# Tuning an antibody Fv against a DUF3870 domain

A loop tyrosine, set between a glycine and an asparagine, is the most distinctive residue of this site on the DUF3870 domain-containing protein from Thermanaerosceptrum fracticalcis. All structures and binding effects below are computed predictions, not experimental findings.

Target sequence: MRGGNIVLPSSNKNWYVVGHGKLPTDIPTAKFLDIVLIGLEIDPNTDLIVNAYCTLYTPLARNMIRKMMIGYNISSQAEEIIKQIETRFHAASQRAIIVAFKNACINYSKAKQKQLNK

Starting Fv: VH: EVQLQQSGPELVKPGASVKMSCKASGYTFTGSDMHWVKQKPGQGLEWIGYIALAKDITKYNEKFKGKATLTSDKSSSTAYMELSSLASEDSAVYYCARLQYSEDGIYWGQGTLVTVSA VL: NIMMTQSPSSLAVSAGEKVTMSCKSSQSHEFSFFGVLNLAWYQQKPGQSPKLLIYWRSKRASGVPDRFTGSGSGTDFTLTISSVQAEDLAVYYCHQIGSGSTFGGGTKLEIK

Here is the predicted structure of the unmutated complex.
């Protein structure tokens, strides 16, 4: 289901984290309440993003964002991902996507912190 | 066992270029980033950049843009660094390193000595 | 960008003494929480490549004696050697990944 948010298991070892962001309230159409979610499948042994999904309206936009995230190391290359979005994704949702991604980074770091404390 | 085997020492003239190698074994070469680090005699470690092998993307320390060029050959599991327009300040030991802080994933090559002499 | 400042730059002690060395980061940034998680300490003996001692601020790498302890929080980190041995003669570097890769200037340990 390409339009769904179901994460199919590709490995029992991978982690899943979610982040969200909200569009500015000054957008005047039916879109002014949009919430953007980013789901990331991450290999915790390498910190590589294995898969990504962003709740954008069109498959083209979703695939563009996915390509900007897959293969990057979230723990050392988060700024590179943001730079890609800032320089290549020219849409009203750009800032919301960046906020959602930062939120996912925080959630991943919390999960790693819990692993360290065990 | 993970090993990073670097090419032998180089004696070069000012203005020339040198290309050194780092052969990786004991892990999936494309599953990690390869970093390069400079150390002048009696001085500290200075990060040059990395090549992200999953994405074939390079990132450089600003000081080394135009000086260093990072490439790889996935079929031989070998990373390369080329230094151009060599000058006396480029005389140093150059390390390749796998710097992955998710588990026991940090390994250094033995270093390649580059001496620039008139 | 983050600067890592190590102190002291050098010290000399007798075998069996306790030593503590410090590493401070200059500032935090949006992803500095990854930097705290990715703080490492390296030992570099003369003529050798750096060897990992401590990662994730406080975890000892495999084969590292328990006399080596990493600690700290916020921007202040320490490496402690509880009873220095002759083979500990080295330069010690802290290292943080986040917004690039940043090394401290090193602390040289000599044994009297």
């Amino acid at each position: 289901m390409r339009g769904g948010n179901i994460v199919l298991p590709s490995s029992n070892k991978n982690w899943y984290v979610v982040g969200h962001g909200k569009l500015p309230t000054d957008i005047p159409t039916a879109k002014f309440l949009d919430i953007v979610l980013i789901g990331l499948e991450i290999d915790p042994n390498t910190d590589l993003i294995v898969n990504a999904y962003c709740t954008l309206y069109t498959p083209l936009a979703r695939n563009m964002i996915r390509k900007m995230m897959i293969g990057y190391n979230i723990s050392s290359q988060a700024e590179e991902i943001i730079k890609q979005i800032e320089t290549r994704f020219h849409a009203a949702s750009q800032r919301a996507i960046i906020v959602a991604f930062k939120n996912a980074c925080i959630n991943y770091s919390k999960a790693k912190q819990k692993q360290l404390n065990k | 066992e993970v090993q990073l085997q670097q090419s032998g020492p180089e004696l070069v003239k000012p203005g020339a270029s040198v290309k050194m190698s780092c052969k990786a074994s004991g892990y999936t070469f494309t599953g990690s980033d390869m970093h390069w680090v400079k150390q002048k005699p009696g001085q500290g470690l200075e990060w040059i950049g990395y090549i992200a092998l999953a994405k074939d993307i390079t990132k450089y320390n600003e000081k080394f843009k135009g000086k260093a060029t990072l490439t790889s050959d996935k079929s031989s599991s070998t990373a390369y660094m080329e230094l151009s327009s060599l000058a006396s300040e480029d005389s140093a030991v150059y390390y390749c390193a796998r710097l992955q802080y998710s588990e026991d994933g940090i390994y250094w090559g033995q270093g390649t000595l580059v001496t620039v002499s008139a | 960008n983050i600067m890592m400042t190590q102190s002291p730059s050098s010290l000399a002690v007798s075998a069996g003494e306790k030593v503590t060395m410090s590493c401070k980061s200059s500032q935090s940034h949006e992803f500095s929480f990854f930097g705290v998680l990715n703080l490492a300490w390296y030992q570099q003996k003369p003529g050798q490549s750096p060897k990992l001692l401590i990662y994730w601020r406080s975890k000892r790498a495999s084969g590292v004696p328990d006399r080596f302890t990493g600690s700290g929080s916020g921007t202040d980190f320490t490496l402690t050697i509880s009873s220095v041995q002759a083979e500990d003669l080295a330069v010690y570097y802290c290292h943080q990944i986040g917004s690039g890769s940043t090394f401290g200037g090193g602390t040289k340990l000599e044994i009297k």

Binder residues are marked HC (heavy chain) or LC (light chain), and unmarked residues belong to the target. Numbering is sequential along each chain, with no antibody scheme applied.

Initially, CDR-H2 lies against that tyrosine, Tyr72, while HC Asp33 and HC Tyr50 hydrogen-bond to Gln77. CDR-L1 and CDR-L2 follow the helix from Cys105 to Leu116. Each variant is compared with its parent, the best design so far.

## 1. HC p.Ala54Leu, HC p.Ile57Leu and LC p.Phe33Lys

These mutations together outperform the starting design in silico and are carried forward. In CDR-H2, HC Ala54 only grazes Gly71, whereas leucine packs against Ile6, Leu8 and Gly71. HC Leu57 keeps the Tyr72 contact and adds Glu80.

In CDR-L1, LC Lys33 gives up the phenylalanine's contact with Cys105, and LC Phe34 trades Ile74 and Ser75 for Ile106. Covering the hydrophobic Ile6/Leu8 patch plausibly helps, but no mutation is isolated.

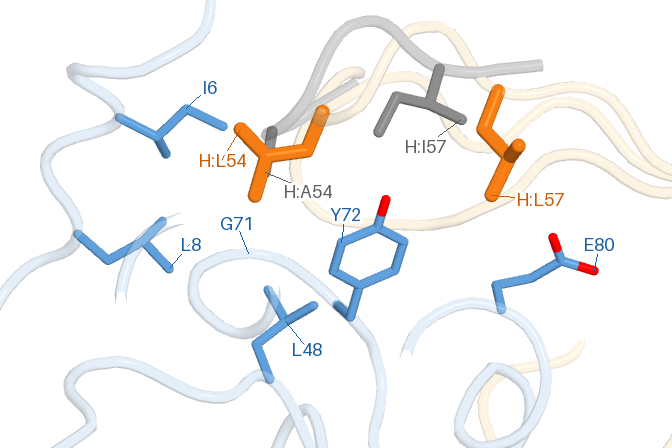
HC p.Ala54Leu and HC p.Ile57Leu near Ile6, Leu8, Gly71, Tyr72 and Glu80, with old side chains gray, new ones orange and target residues blue. Only one of the repeated predictions is pictured each time, with dashes for its possible hydrogen bonds; the description keeps to bonds found in a majority of the models.

## 2. LC p.Trp56Thr

The modelled interaction gets weaker with this CDR-L2 mutation, so the parent stays. LC Trp56 rests against Lys112 and Leu116, and the threonine variant cannot be placed reliably. A small polar side chain probably cannot replace the broad indole surface along this helix.

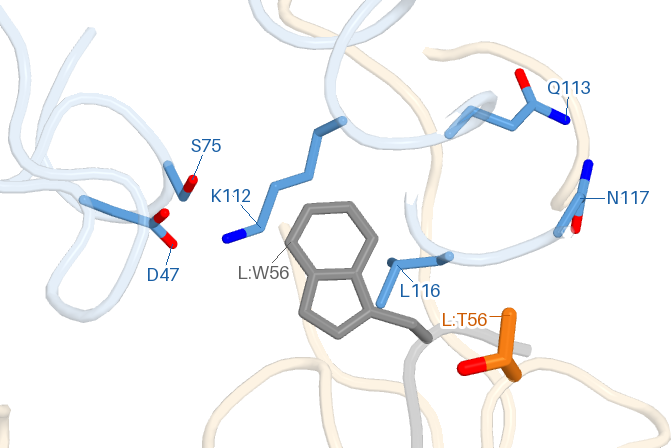
LC p.Trp56Thr beside Lys112, Gln113 and Leu116.

## 3. HC p.Asp33Lys

This charge reversal in CDR-H1 underperforms badly in silico and is dropped. HC Asp33 hydrogen-bonds to Gln77, while lysine yields no dependable complex. Its longer, positive side chain cannot accept a hydrogen bond, which may explain the mismatch.

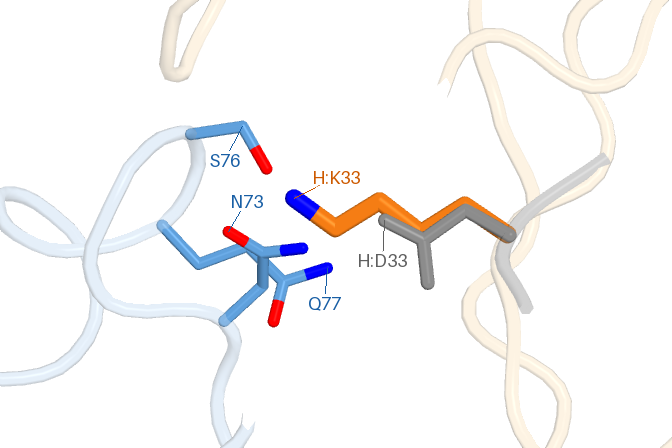
HC p.Asp33Lys laid onto the parent's pose, near Asn73, Ser76 and Gln77.

## 4. HC p.Tyr50Phe, HC p.Leu54Tyr and HC p.Leu57Ile

With these CDR-H2 mutations, the modelled interaction gets much weaker, and none is kept. In the parent, HC Tyr50 packs against Gln77, HC Leu54 against Ile6, Leu8 and Gly71, and HC Leu57 against Tyr72 and Glu80.

The variant's placement is too uncertain to read new contacts. The lost hydroxyl, the bulkier ring or the restored beta branch could each contribute.

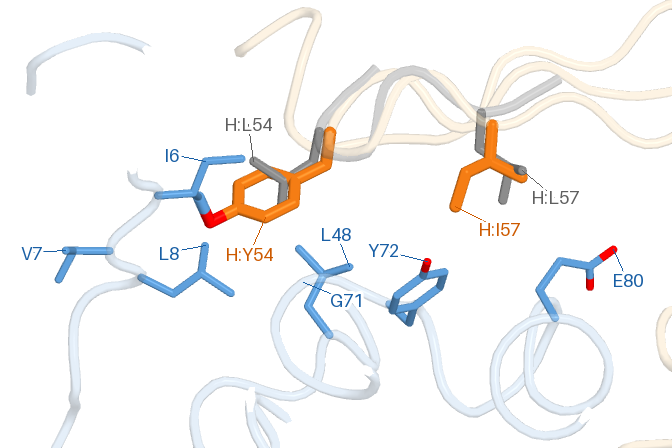
HC p.Leu54Tyr and HC p.Leu57Ile with Ile6, Leu8, Gly71, Tyr72 and Glu80.

## 5. HC p.Lys59Arg and LC p.Asn38Met

This pair performs about level with the parent in silico and is not adopted. HC Arg59 preserves the lysine's salt bridges to Glu79 and Glu80, suggesting that either cation suits this acidic spot. LC Met38, like the asparagine, only brushes Ser75. Elsewhere, LC Phe31 shifts from Lys102 to Glu79, and HC Ser102 loses a hydrogen bond to the Asn45 backbone.

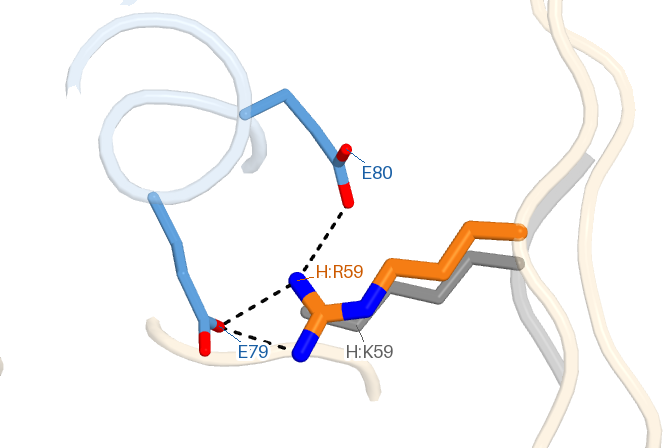
HC p.Lys59Arg opposite Glu79 and Glu80.

## 6. HC p.Tyr50Lys

Lysine here makes the modelled interaction far weaker, and the parent stands. HC Tyr50 lies against Gln77, and no trustworthy arrangement emerges for its replacement. This single mutation shows that the position is sensitive, perhaps because a flexible, charged chain cannot fill the ring's space.

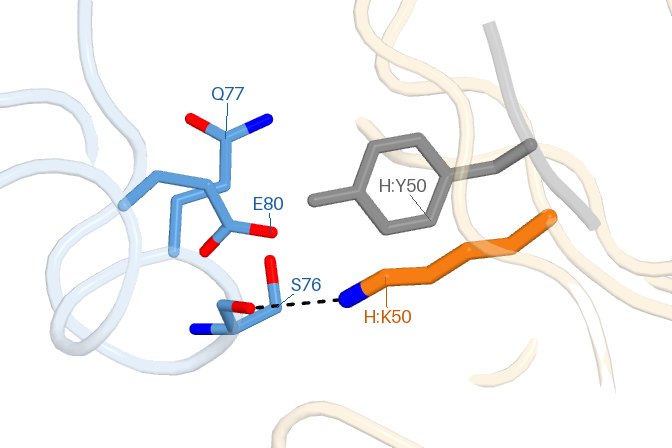
HC p.Tyr50Lys near Ser76, Gln77 and Glu80.

## 7. HC p.Tyr50Leu, HC p.Gln100Thr and LC p.Ile97Ser

The combination underperforms by a wide margin in silico and is discarded. It replaces the HC Tyr50 ring on Gln77, shortens HC Gln100, which touches Thr46 and bonds to its backbone, and shrinks LC Ile97 beside Ser76. No reliable pose results, so the loss cannot be apportioned among the mutations.

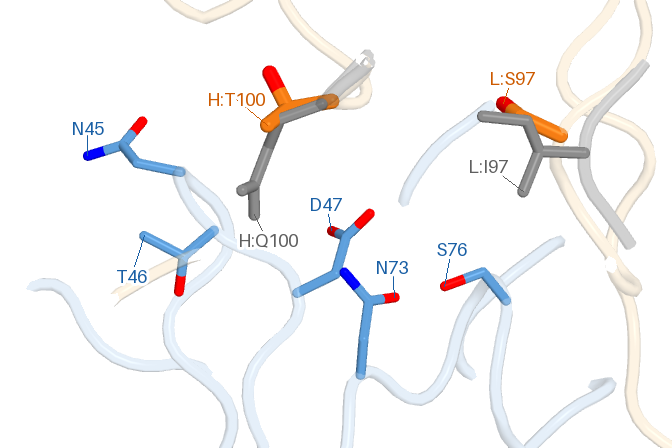
HC p.Gln100Thr and LC p.Ile97Ser laid onto the parent's pose, near Asn45, Thr46 and Ser76.

## 8. HC p.Gly31Asn and HC p.Lys55Arg

The modelled interaction gets stronger with this pair, which defines the new parent. HC Asn31 in CDR-H1 packs against Leu48, which glycine hardly reaches. HC Arg55 retains the lysine's contacts with Ile6, Gly71 and Tyr72, plus its hydrogen bond to the Ile70 backbone.

LC Phe34 gains Lys110 and LC Leu37 gains Ser109, while HC Ser102 loses its Asn45 backbone bond. The added packing may account for the gain, though neither mutation is tested alone.

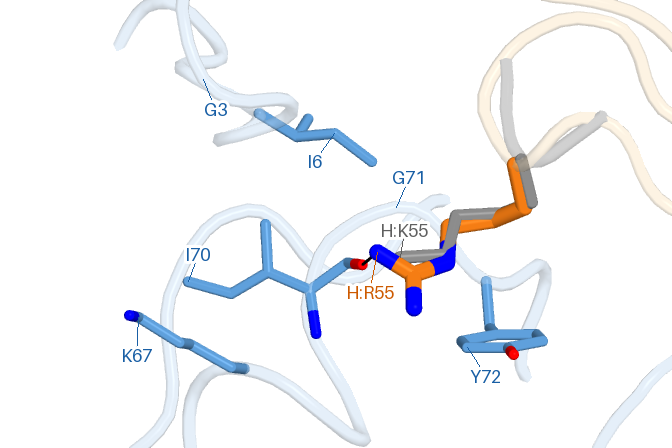
HC p.Lys55Arg among Ile6, Lys67, Ile70, Gly71 and Tyr72.

## 9. HC p.Leu53Pro, HC p.Asp104Gly and LC p.Lys33Tyr

In silico, this variant outperforms the parent and replaces it. LC Lys33 merely skims Ile106, whereas tyrosine packs against Lys102 and Cys105. A neutral ring may suit the neighbourhood of Lys102 better than another positive charge.

Neither HC position holds a steady target contact before or after, although proline and glycine could alter loop shape. HC Asn31 moves from Leu48 to Thr46, and HC Leu57 gains packing with Tyr72 and Gln77. HC Leu54 loses a Leu48 contact, and HC Lys59 its Glu79 salt bridge.

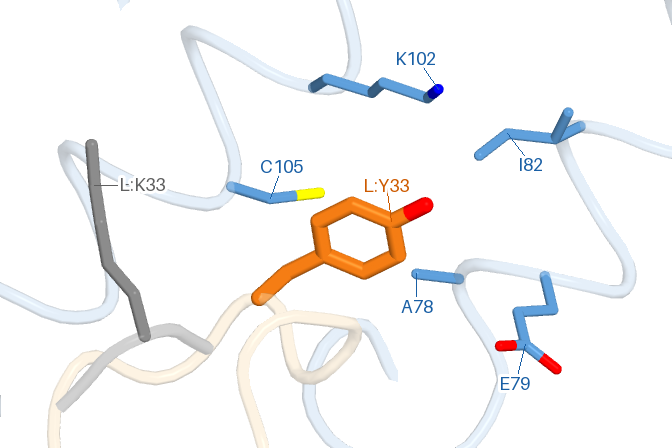
LC p.Lys33Tyr with the old binder laid onto the new pose, near Glu79, Ile82, Lys102 and Cys105.

## 10. HC p.Ser102Thr, LC p.Glu30Ser and LC p.Phe31Asn

Together these make the modelled interaction stronger, and all are kept. In CDR-H3, HC Ser102 has only glancing contact with Asn45, but threonine hydrogen-bonds to its backbone. The extra methyl group may help orient the hydroxyl.

LC position 30 still has no steady partner, and LC position 31 remains marginal at Glu79. LC Trp56 adds Gln113, and indirect help from the LC mutations cannot be excluded.

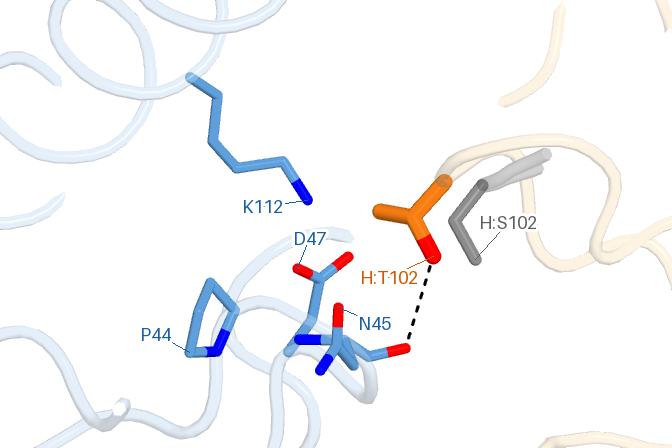
HC p.Ser102Thr beside Pro44, Asn45 and Asp47.

## 11. HC p.Tyr50Arg, HC p.Leu54Thr and LC p.Arg57Val

This set heavily underperforms the parent in silico and is left behind. HC Tyr50 now only brushes Ser76 and Gln77, while arginine bonds to the Ser76 backbone and forms a salt bridge with Glu80. However, HC Thr54 loses the leucine's packing with Ile6, Leu8 and Gly71.

HC Arg55 also loses a Lys67 backbone bond, and HC Leu57 loses Gln77. LC position 57 has no stable contact either way. The new polar bonds apparently cannot offset what is lost.

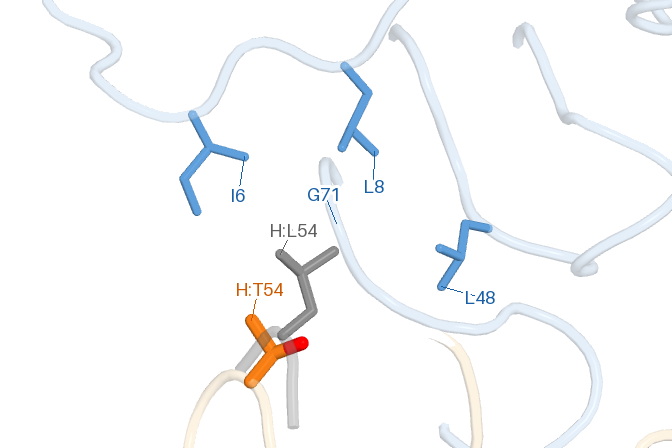
HC p.Leu54Thr facing Ile6, Leu8, Leu48 and Gly71.

## 12. HC p.Asp33Glu

Lengthening this acid makes the modelled interaction stronger, and the variant becomes the parent. HC Glu33 hydrogen-bonds to Ser76 and Gln77, just as aspartate does. The gains lie elsewhere: HC Leu54 reaches Leu48, and LC Ser99 packs against and hydrogen-bonds to Glu79. The extra methylene may preserve the carboxylate's bonds while letting neighbouring loops settle.

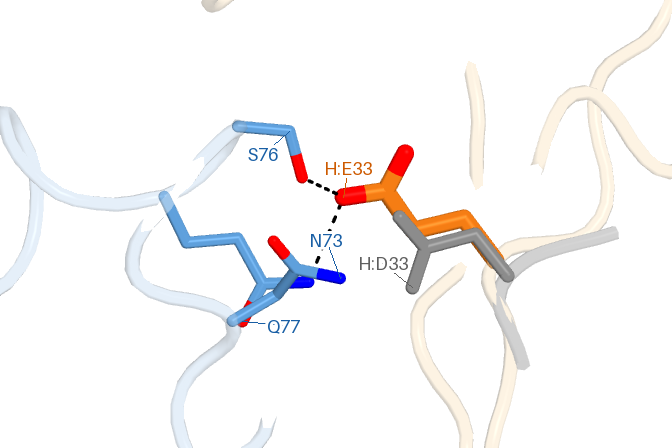
HC p.Asp33Glu with Asn73, Ser76 and Gln77.

## 13. HC p.Leu54Val

Valine underperforms in silico, so leucine stays. HC Leu54 spans Ile6, Leu8, Leu48 and Gly71, but valine retains only Ile6. Both side chains are hydrophobic, so the difference probably comes down to reach and shape.

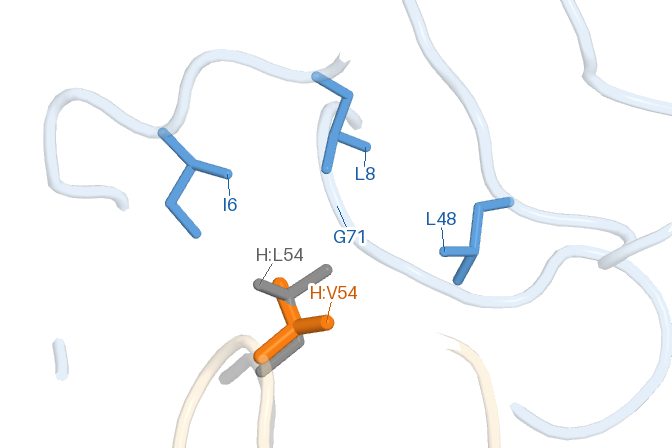
HC p.Leu54Val facing Ile6, Leu8, Leu48 and Gly71.

## 14. HC p.Ser32Tyr and LC p.Lys59Asn

The modelled interaction is essentially unchanged by this pair, and the parent is retained. HC Tyr32 packs against Thr46, where serine has no steady contact. LC Asn59 only grazes Leu116, giving up the lysine's packing and backbone hydrogen bond there. The effects may cancel, or both may be small.

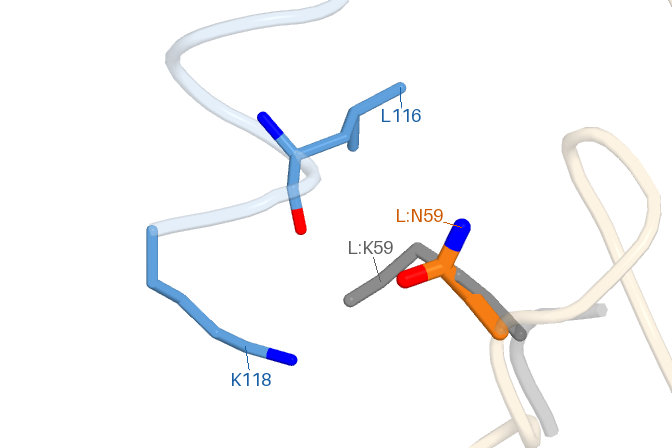
LC p.Lys59Asn near Leu116 and Lys118.

## 15. HC p.Tyr50Phe, HC p.Lys59Tyr and LC p.Gly98Leu

These mutations leave the modelled interaction much weaker and are not kept. HC Tyr59 loses the lysine's salt bridge to Glu79, and LC Ser99 loses its hydrogen bond to the same residue.

The light contacts of HC position 50 narrow from Ser76 and Gln77 to Gln77, and those of LC position 98 from Ser75 and Ser76 to Ser76. Depriving Glu79 of polar partners is a plausible cause, but it is not isolated.

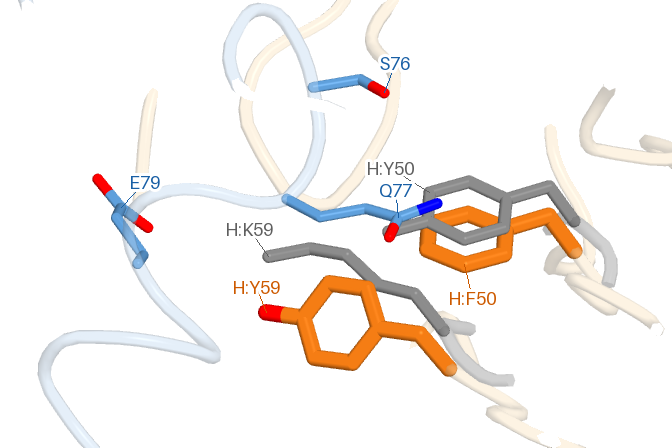
HC p.Tyr50Phe and HC p.Lys59Tyr near Ser76, Gln77 and Glu79.

## The final design and what the target wants

Variant 12 is the overall best and far outperforms the starting Fv in silico. It accumulates the mutations of variants 1, 8, 9, 10 and 12, with LC position 33 ending as tyrosine.

Final Fv: VH: EVQLQQSGPELVKPGASVKMSCKASGYTFTNSEMHWVKQKPGQGLEWIGYIAPLRDLTKYNEKFKGKATLTSDKSSSTAYMELSSLASEDSAVYYCARLQYTEGGIYWGQGTLVTVSA VL: NIMMTQSPSSLAVSAGEKVTMSCKSSQSHSNSYFGVLNLAWYQQKPGQSPKLLIYWRSKRASGVPDRFTGSGSGTDFTLTISSVQAEDLAVYYCHQIGSGSTFGGGTKLEIK

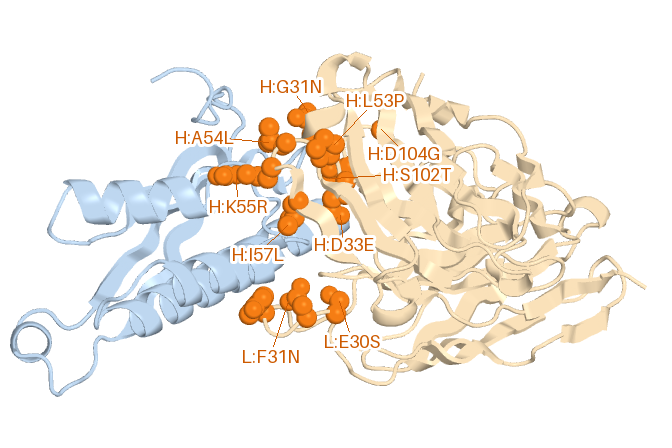
The whole final complex, with the target pale blue, the binder pale orange and side chains that differ from the start as orange spheres.

The predictions favor an acid at HC position 33, preferably glutamate, for Ser76 and Gln77. They also favor leucine at HC position 54 across Ile6, Leu8, Leu48 and Gly71, and tryptophan at LC position 56 against the helix around Leu116. HC Tyr50 is worth keeping despite its light final contacts, since every variant replacing it fares far worse in silico. Only lysine is tested alone there, and the contacts do not fully explain this sensitivity.

Combined mutations give less direct support for a cation at HC position 59 near Glu79, HC Arg55 and HC Leu57 around Tyr72, HC Thr102 at the Asn45 backbone, and LC Tyr33 against Glu79, Ile82 and Lys102.

The models argue against positive charge at HC positions 33 and 50, smaller side chains at HC position 54 or LC position 56, and probably against leaving Glu79 without polar partners.